# Tuning a nanobody against a DjlA domain protein

The starting design was a nanobody modelled on a mostly helical surface of its target, a co-chaperone DjlA N-terminal domain-containing protein from Fulvivirga.

Target sequence: MSDLIRNIKLEHFINLVSVAFADGFIEDVERECLEERAIELGLLPEQIMSVMANIENLEFIVPELSEAKEEQLADVVFMSMVDGNIEEKEYLLCLNIAERLELKKSDLDEVIALTKRLWSRNN

Starting nanobody: ELQLVESGGGLVQAGGSLTVSCAASGDTFSNYAMGWSRQAPGKERELVAEIDTDGGTNYADTVKGRFTISRDNAKNTLYLQMNSLKPEDTAMYYCAAGRLTGSRLVRHWGQGTQVTVSG

Folding the sequences together gives this model.
């Protein structure tokens, strides 16, 4: 039996891709966000291509650390923004993800509010 | 990497005043929206006050009129002036910073400073 060394950053990226692909395709703006985030996470091109090649079989992997859960939620919120806003469909998705991460609605609403405020400053 | 260090916490009598501070280093402080959150034992963390890069502020209803957030970009320091303190204001107070990149929200937290209101 081979042992896998867990790669927390790769799992984080897999989760983002699986959320973006939830309805069967990835929007161009989501793809650009995912690509930039993968670089920031320090992933190798072959890791990125392997995830994308297996996109239909990705499973969401709940991180163990609280800091990782909060970072994951913040990235999902950012990716779900359109012009600094989240539509109802995307909000319900984010709420589902927050629940899976064992976070509360208040945690999600705080992240959304902060992201909206900063978005208006940057745009 | 932006680093945040809180100070100024302590024991104060109900009705009293206290200022807590947050010193920032390691990045350009003026690019960050800043805020204070607090957490009392056994309770969830709660946003207290925030101040954006241009000085706009927001406060939790529980502290409006009693607390004032301010920032001094020349000194890389965030402040929270707390007046008319109540025992329910007792908590660990955390400094927070946020900014967006093209791909994510960057958040930084300090280690916290304890404020205890007696009486």
């Amino acid at each position: 039996m081979s042992d896998l060394i867990r790669n927390i950053k790769l799992e984080h990226f897999i989760n983002l891709v699986s959320v973006a692909f939830a309805d069967g395709f990835i929007e161009d703006v989501e793809r650009e966000c995912l690509e930039e985030r993968a670089i920031e996470l320090g992933l190798l091109p072959e890791q990125i291509m392997s995830v994308m090649a297996n996109i239909e079989n990705l499973e969401f992997i709940v991180p163990e650390l609280s800091e990782a859960k909060e970072e994951q939620l913040a990235d999902v919120v950012f990716m779900s923004m359109v012009d600094g806003n989240i539509e109802e469909k995307e909000y319900l998705l984010c709420l589902n993800i927050a629940e899976r991460l064992e976070l509360k609605k208040s945690d999600l609403d705080e992240v959304i509010a902060l992201t909206k405020r900063l978005w208006s400053r940057n745009n | 990497e932006l680093q945040l260090v809180e100070s100024g916490g302590g024991l104060v009598q109900a009705g009293g005043s206290l200022t807590v501070s947050c010193a920032a280093s390691g990045d350009t402080f003026s690019n960050y929206a800043m805020g204070w959150s607090r957490q009392a034992p056994g309770k969830e963390r709660e946003l207290v006050a925030e101040i954006d890069t241009d000085g706009g502020t927001n406060y939790a209803d529980t502290v409006k009129g009693r607390f004032t957030i301010s920032r001094d970009n020349a000194k890389n320091t965030l402040y929270l002036q707390m007046n008319s303190l109540k025992p329910e204001d007792t908590a660990m107070y955390y400094c927070a910073a946020g900014r967006l990149t093209g791909s994510r929200l960057v958040r930084h937290w300090g280690q916290g400073t304890q404020v205890t209101v007696s009486g």

Residues are numbered sequentially along each chain, not by an antibody scheme. In CDR3, L100 and L105 rested on a hydrophobic target patch around F78, L114 and L118, while R104 and R107 paired with target glutamates. CDR2 offered E50 and D54 to the target's R117 and R121, and framework residues E44 and R45 added polar contacts.

All structures and mutation effects were computed predictions, not measurements. Each trial was compared with the parent, the best design up to that point.

## 1. L105→F

L105 lay against the target's A74 and L114. With phenylalanine there, the design ranked far lower than the parent. No reliable pose emerged, perhaps because the ring was too bulky for a space that fitted leucine.

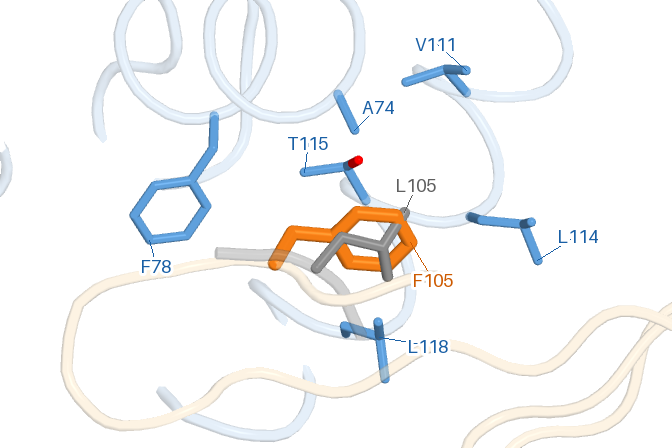
L105→F near target A74, F78 and L114, with the old side chain gray, the new one orange and target residues blue. Each close-up shows one of several predicted models, with close polar atoms joined by dashes; the discussion ignores those that don't recur across predictions.

## 2. L100→T and T101→F

L100 nestled against target F78, L118 and W119, whereas T101 only grazed E40 and F78. The pair ranked far lower and could not be placed with confidence. Losing leucine's hydrophobic surface was a plausible cause, though the new phenylalanine may have contributed.

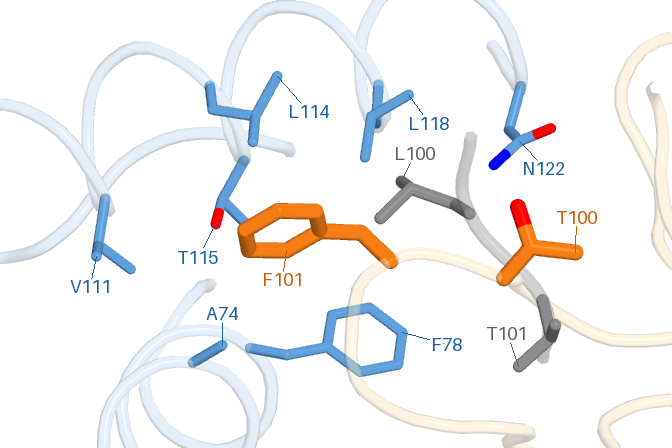
L100→T and T101→F, with target F78, L114 and L118.

## 3. T53→I and T57→V

In CDR2, T53 hydrogen-bonded to target R121, and T57 had no stable contact. The ranking hardly moved, so the parent was kept. I53 leaned on R121 while V57 stayed unengaged, suggesting that packing roughly replaced the hydrogen bond.

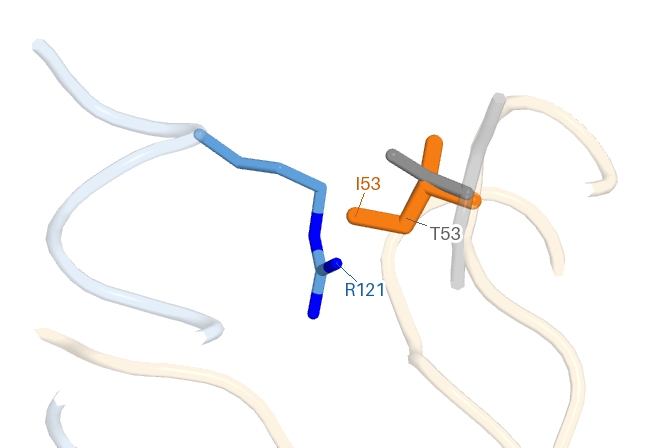
T53→I beside target R121.

## 4. T57→H and N58→L

Neither CDR2 residue consistently touched the target. This variant ranked far higher and became the parent. L58 now lay against target R117, the binder's E50 stopped packing there, and H57 found no steady partner. Leucine probably suited the nonpolar stem of the arginine, but the two mutations were not tested separately.

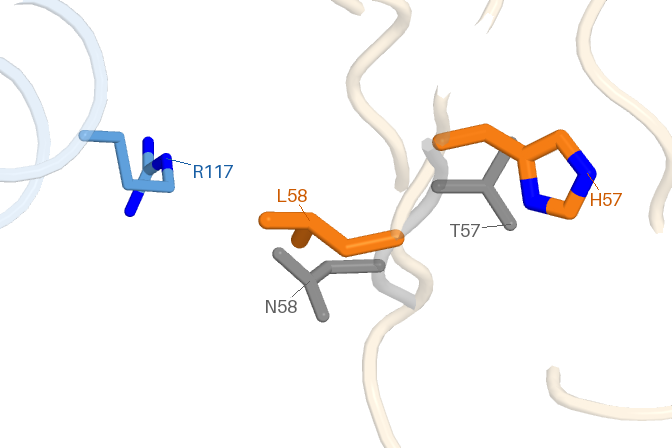
T57→H and N58→L, with target R117.

## 5. R104→K and R107→K

The parent's R104 formed a salt bridge with target E71 and pressed against R37 despite their like charges. The binder's R107 paired with target E110 and touched L114. Two lysines ranked far lower, leaving the pose uncertain. Since charge was preserved, arginine's reach or its flat, hydrogen-bonding tip may have mattered at one or both sites.

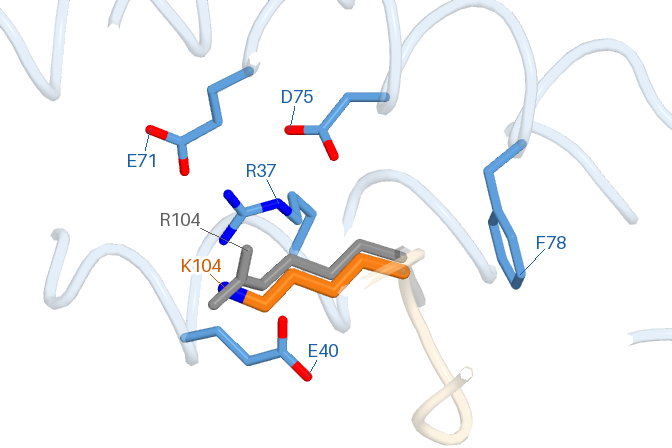
R104→K among target R37, E40 and E71.

## 6. S103→W and R107→I

S103 touched target E36 and hydrogen-bonded to E40, while R107 engaged target E110 and L114. The result ranked far lower, with no dependable structure for the complex. Isoleucine could not supply a salt bridge, and tryptophan may have crowded the interface.

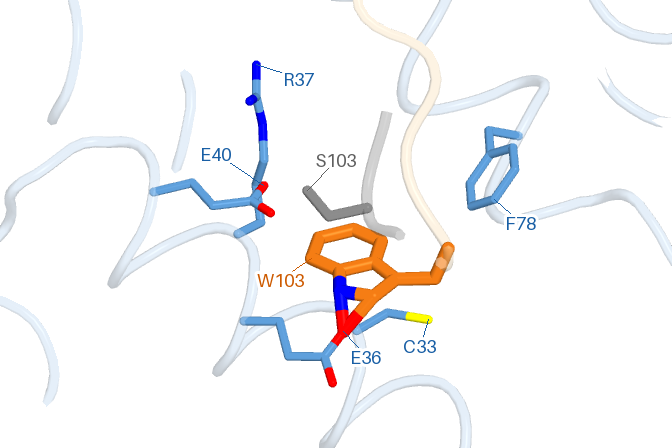
S103→W near target E36, R37 and E40.

## 7. D54→Y and L100→T

D54 formed a salt bridge with target R121, and L100 sat on the hydrophobic patch. Changing both ranked far lower and left the binding mode unresolved. The lost charge, the smaller and more polar threonine, or both could have been responsible.

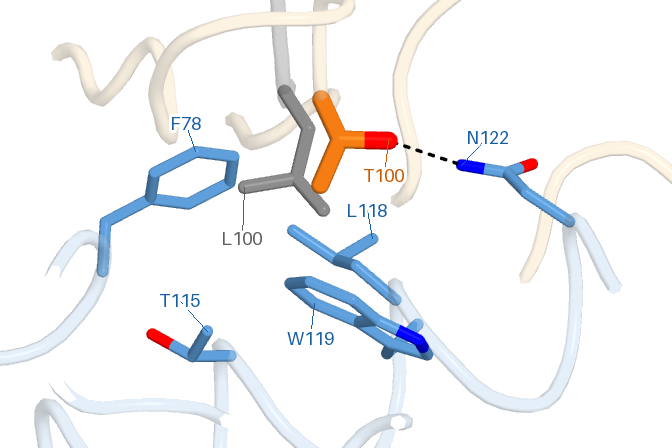
L100→T, with target F78, L118 and W119.

## 8. R104→G and R107→L

These arginines paired with target E71 and E110, respectively. Without them the design ranked far lower. Its contacts could not be assigned, but removing two positive charges likely spoiled the match to the target's acidic residues.

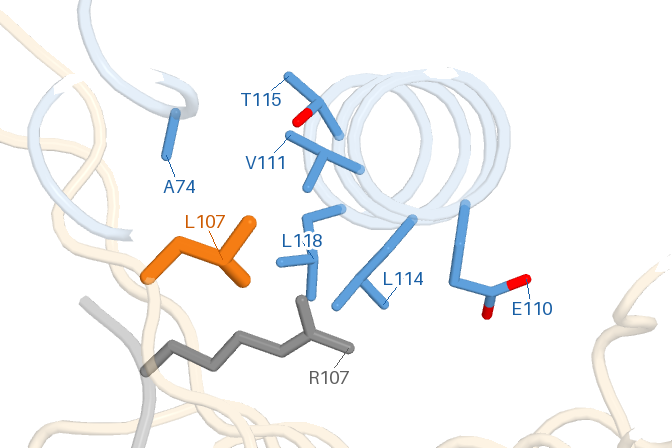
R107→L near target E110 and L114.

## 9. L58→I and G102→P

L58 rested on target R117, and G102 brushed target E36 and F78. The combination ranked higher and was carried forward. Both positions kept similar contacts, while the binder's D52 gained packing and a salt bridge with target R121, and T53 lost its hydrogen bond there. Proline may have stiffened CDR3, or isoleucine may have nudged CDR2.

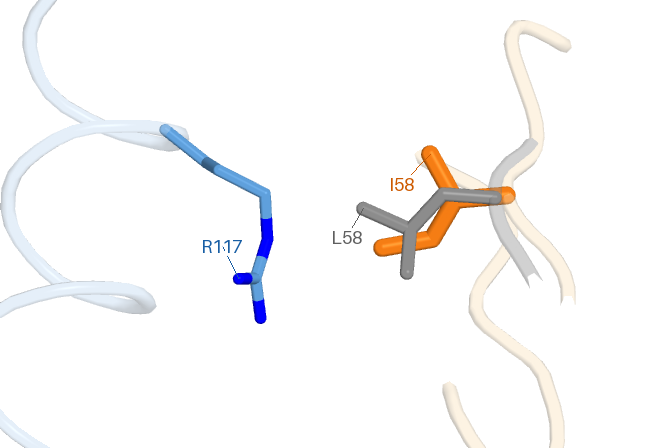
L58→I beside target R117.

## 10. L100→I and R104→I

L100 covered target F78, L118 and W119, and R104 now bridged both target E40 and E71. The double isoleucine variant ranked far lower, without a trustworthy pose. Lost salt bridges, or a poorer fit of isoleucine's branched shape on the patch, could explain the drop.

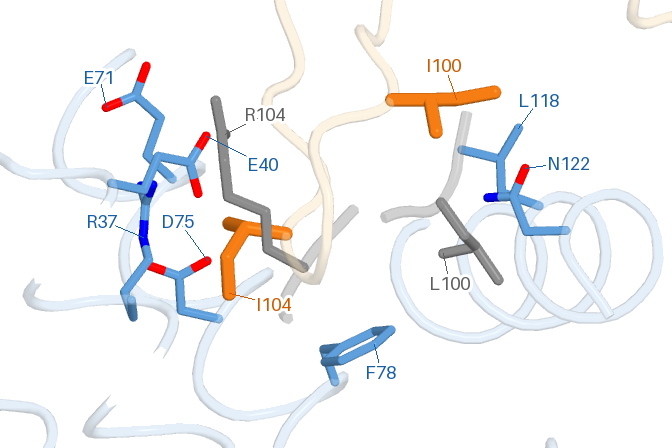
L100→I and R104→I, with target E40, E71, F78 and L118.

## 11. T101→R and P102→L

T101 skimmed target E40 and F78, and P102 skimmed E36 and F78. This pair ranked far below the parent. R101 made only glancing contact with target E40, L102 packed against it, and the binder's S103 stopped packing on target E36. Removing proline or adding bulk may have distorted the loop.

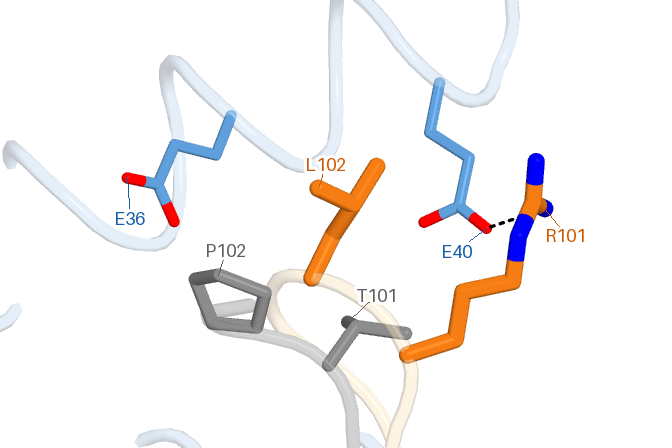
T101→R and P102→L near target E36 and E40.

## 12. S103→M

S103 touched target E36 and hydrogen-bonded to E40. Methionine ranked about level with the parent and was not retained. It lay against target E36 and R37, while the binder's R104 gained packing on target E40 but lost its bridge to E71. Gains and losses apparently cancelled.

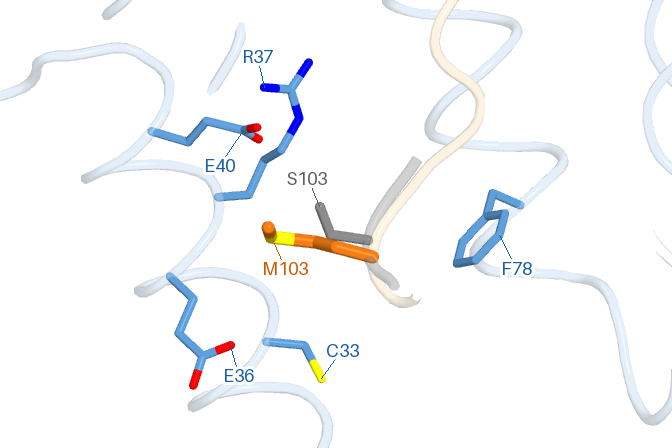
S103→M, with target E36, R37 and E40.

## 13. G98→A

G98, early in CDR3, scarcely reached target L118. Alanine ranked higher, giving a new parent. Its methyl group met target L114, probably filling a small gap at the hydrophobic patch and perhaps restraining the backbone.

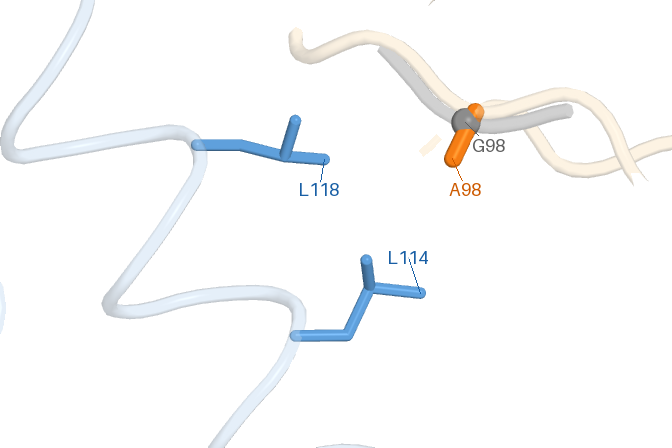
G98→A beside target L114 and L118.

## 14. L100→S and R104→D

L100 occupied the hydrophobic patch, and R104 paired with target E40 and E71. The variant ranked far lower, and its placement was uncertain. Serine offered little nonpolar surface, while aspartate would be expected to repel the glutamates.

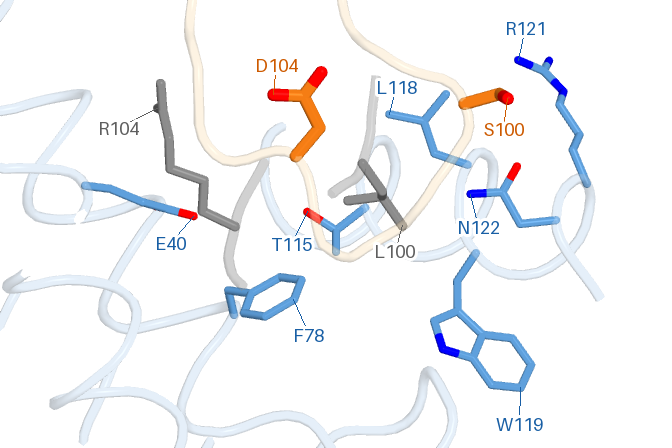
L100→S and R104→D laid onto the parent's pose, with target E40, F78, L118 and W119.

## 15. I58→K

I58 lay against target R117. Lysine ranked lower, so isoleucine stayed. K58 hardly touched R117, although the binder's R45 gained a salt bridge with target E110. A positive side chain was probably a poorer neighbour for arginine than a hydrophobic one.

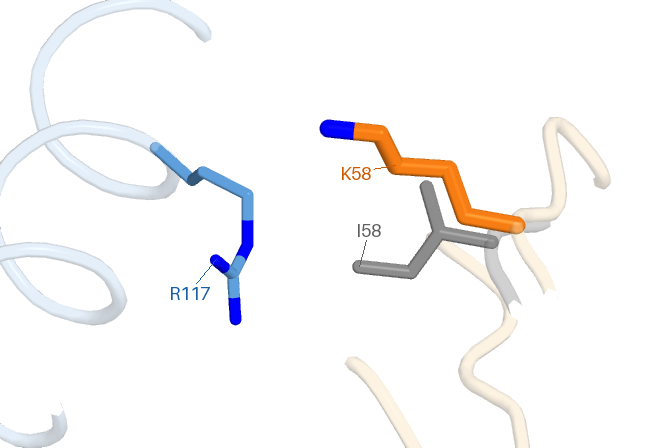
I58→K beside target R117.

## 16. R104→N

R104 pressed on target R37 and bridged E40 and E71. The asparagine variant ranked lower and was set aside. N104 still touched R37 but made neither salt bridge, and the binder's L105 regained contact with target A74. Those bridges seemed to outweigh any repulsion between the two arginines.

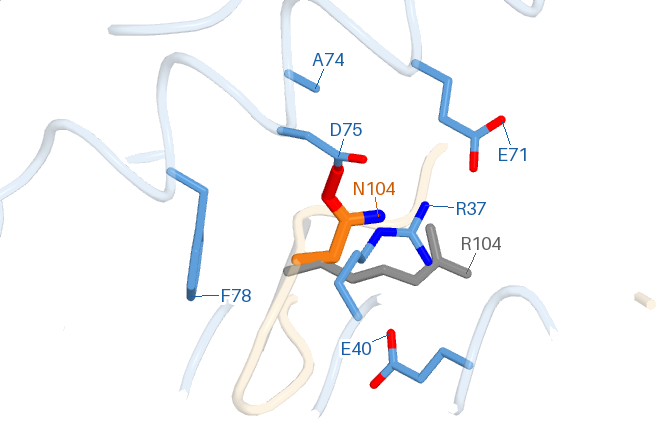
R104→N among target R37, E40 and E71.

## The best design

The design from trial 13 was the best overall. It carried T57→H, N58→I, G98→A and G102→P, ranked far higher than the start, and had a confidently predicted interface.

Final nanobody: ELQLVESGGGLVQAGGSLTVSCAASGDTFSNYAMGWSRQAPGKERELVAEIDTDGGHIYADTVKGRFTISRDNAKNTLYLQMNSLKPEDTAMYYCAAARLTPSRLVRHWGQGTQVTVSG

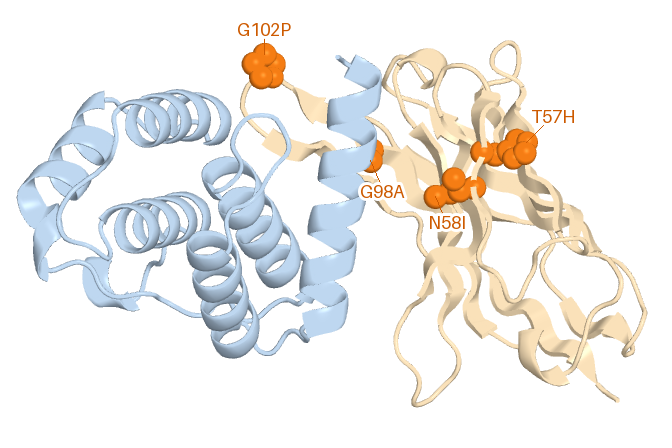
The final complex, with the target pale blue, the binder pale orange and side chains that differ from the start as orange spheres.

## What this target wants from a binder

The predictions favored a closely fitted hydrophobic centre, with the binder's L100 on target F78, L118 and W119, and its A98 and L105 on target L114. A methyl group at position 98 helped, whereas phenylalanine at 105 ranked far lower. So did every replacement of L100, though always alongside another mutation.

Around that centre, they favored complementary charges. The binder's R104 paired with target E40 and E71, and its R107, never changed alone, with target E110. The binder's acidic E50 and D52 served target R117 and R121, while framework E44 and R45 paired with target K104 and E70.

The higher-ranked designs also had leucine or isoleucine at binder position 58, against target R117. H57 and P102 accompanied gains without being isolated, and positions 53 and 103 tolerated isoleucine and methionine, respectively. The predictions argued against lysine at 58, extra bulk at 105, the arginine–leucine pair at 101 and 102, and giving up L100 or the two interface arginines of CDR3, even for a pair of lysines.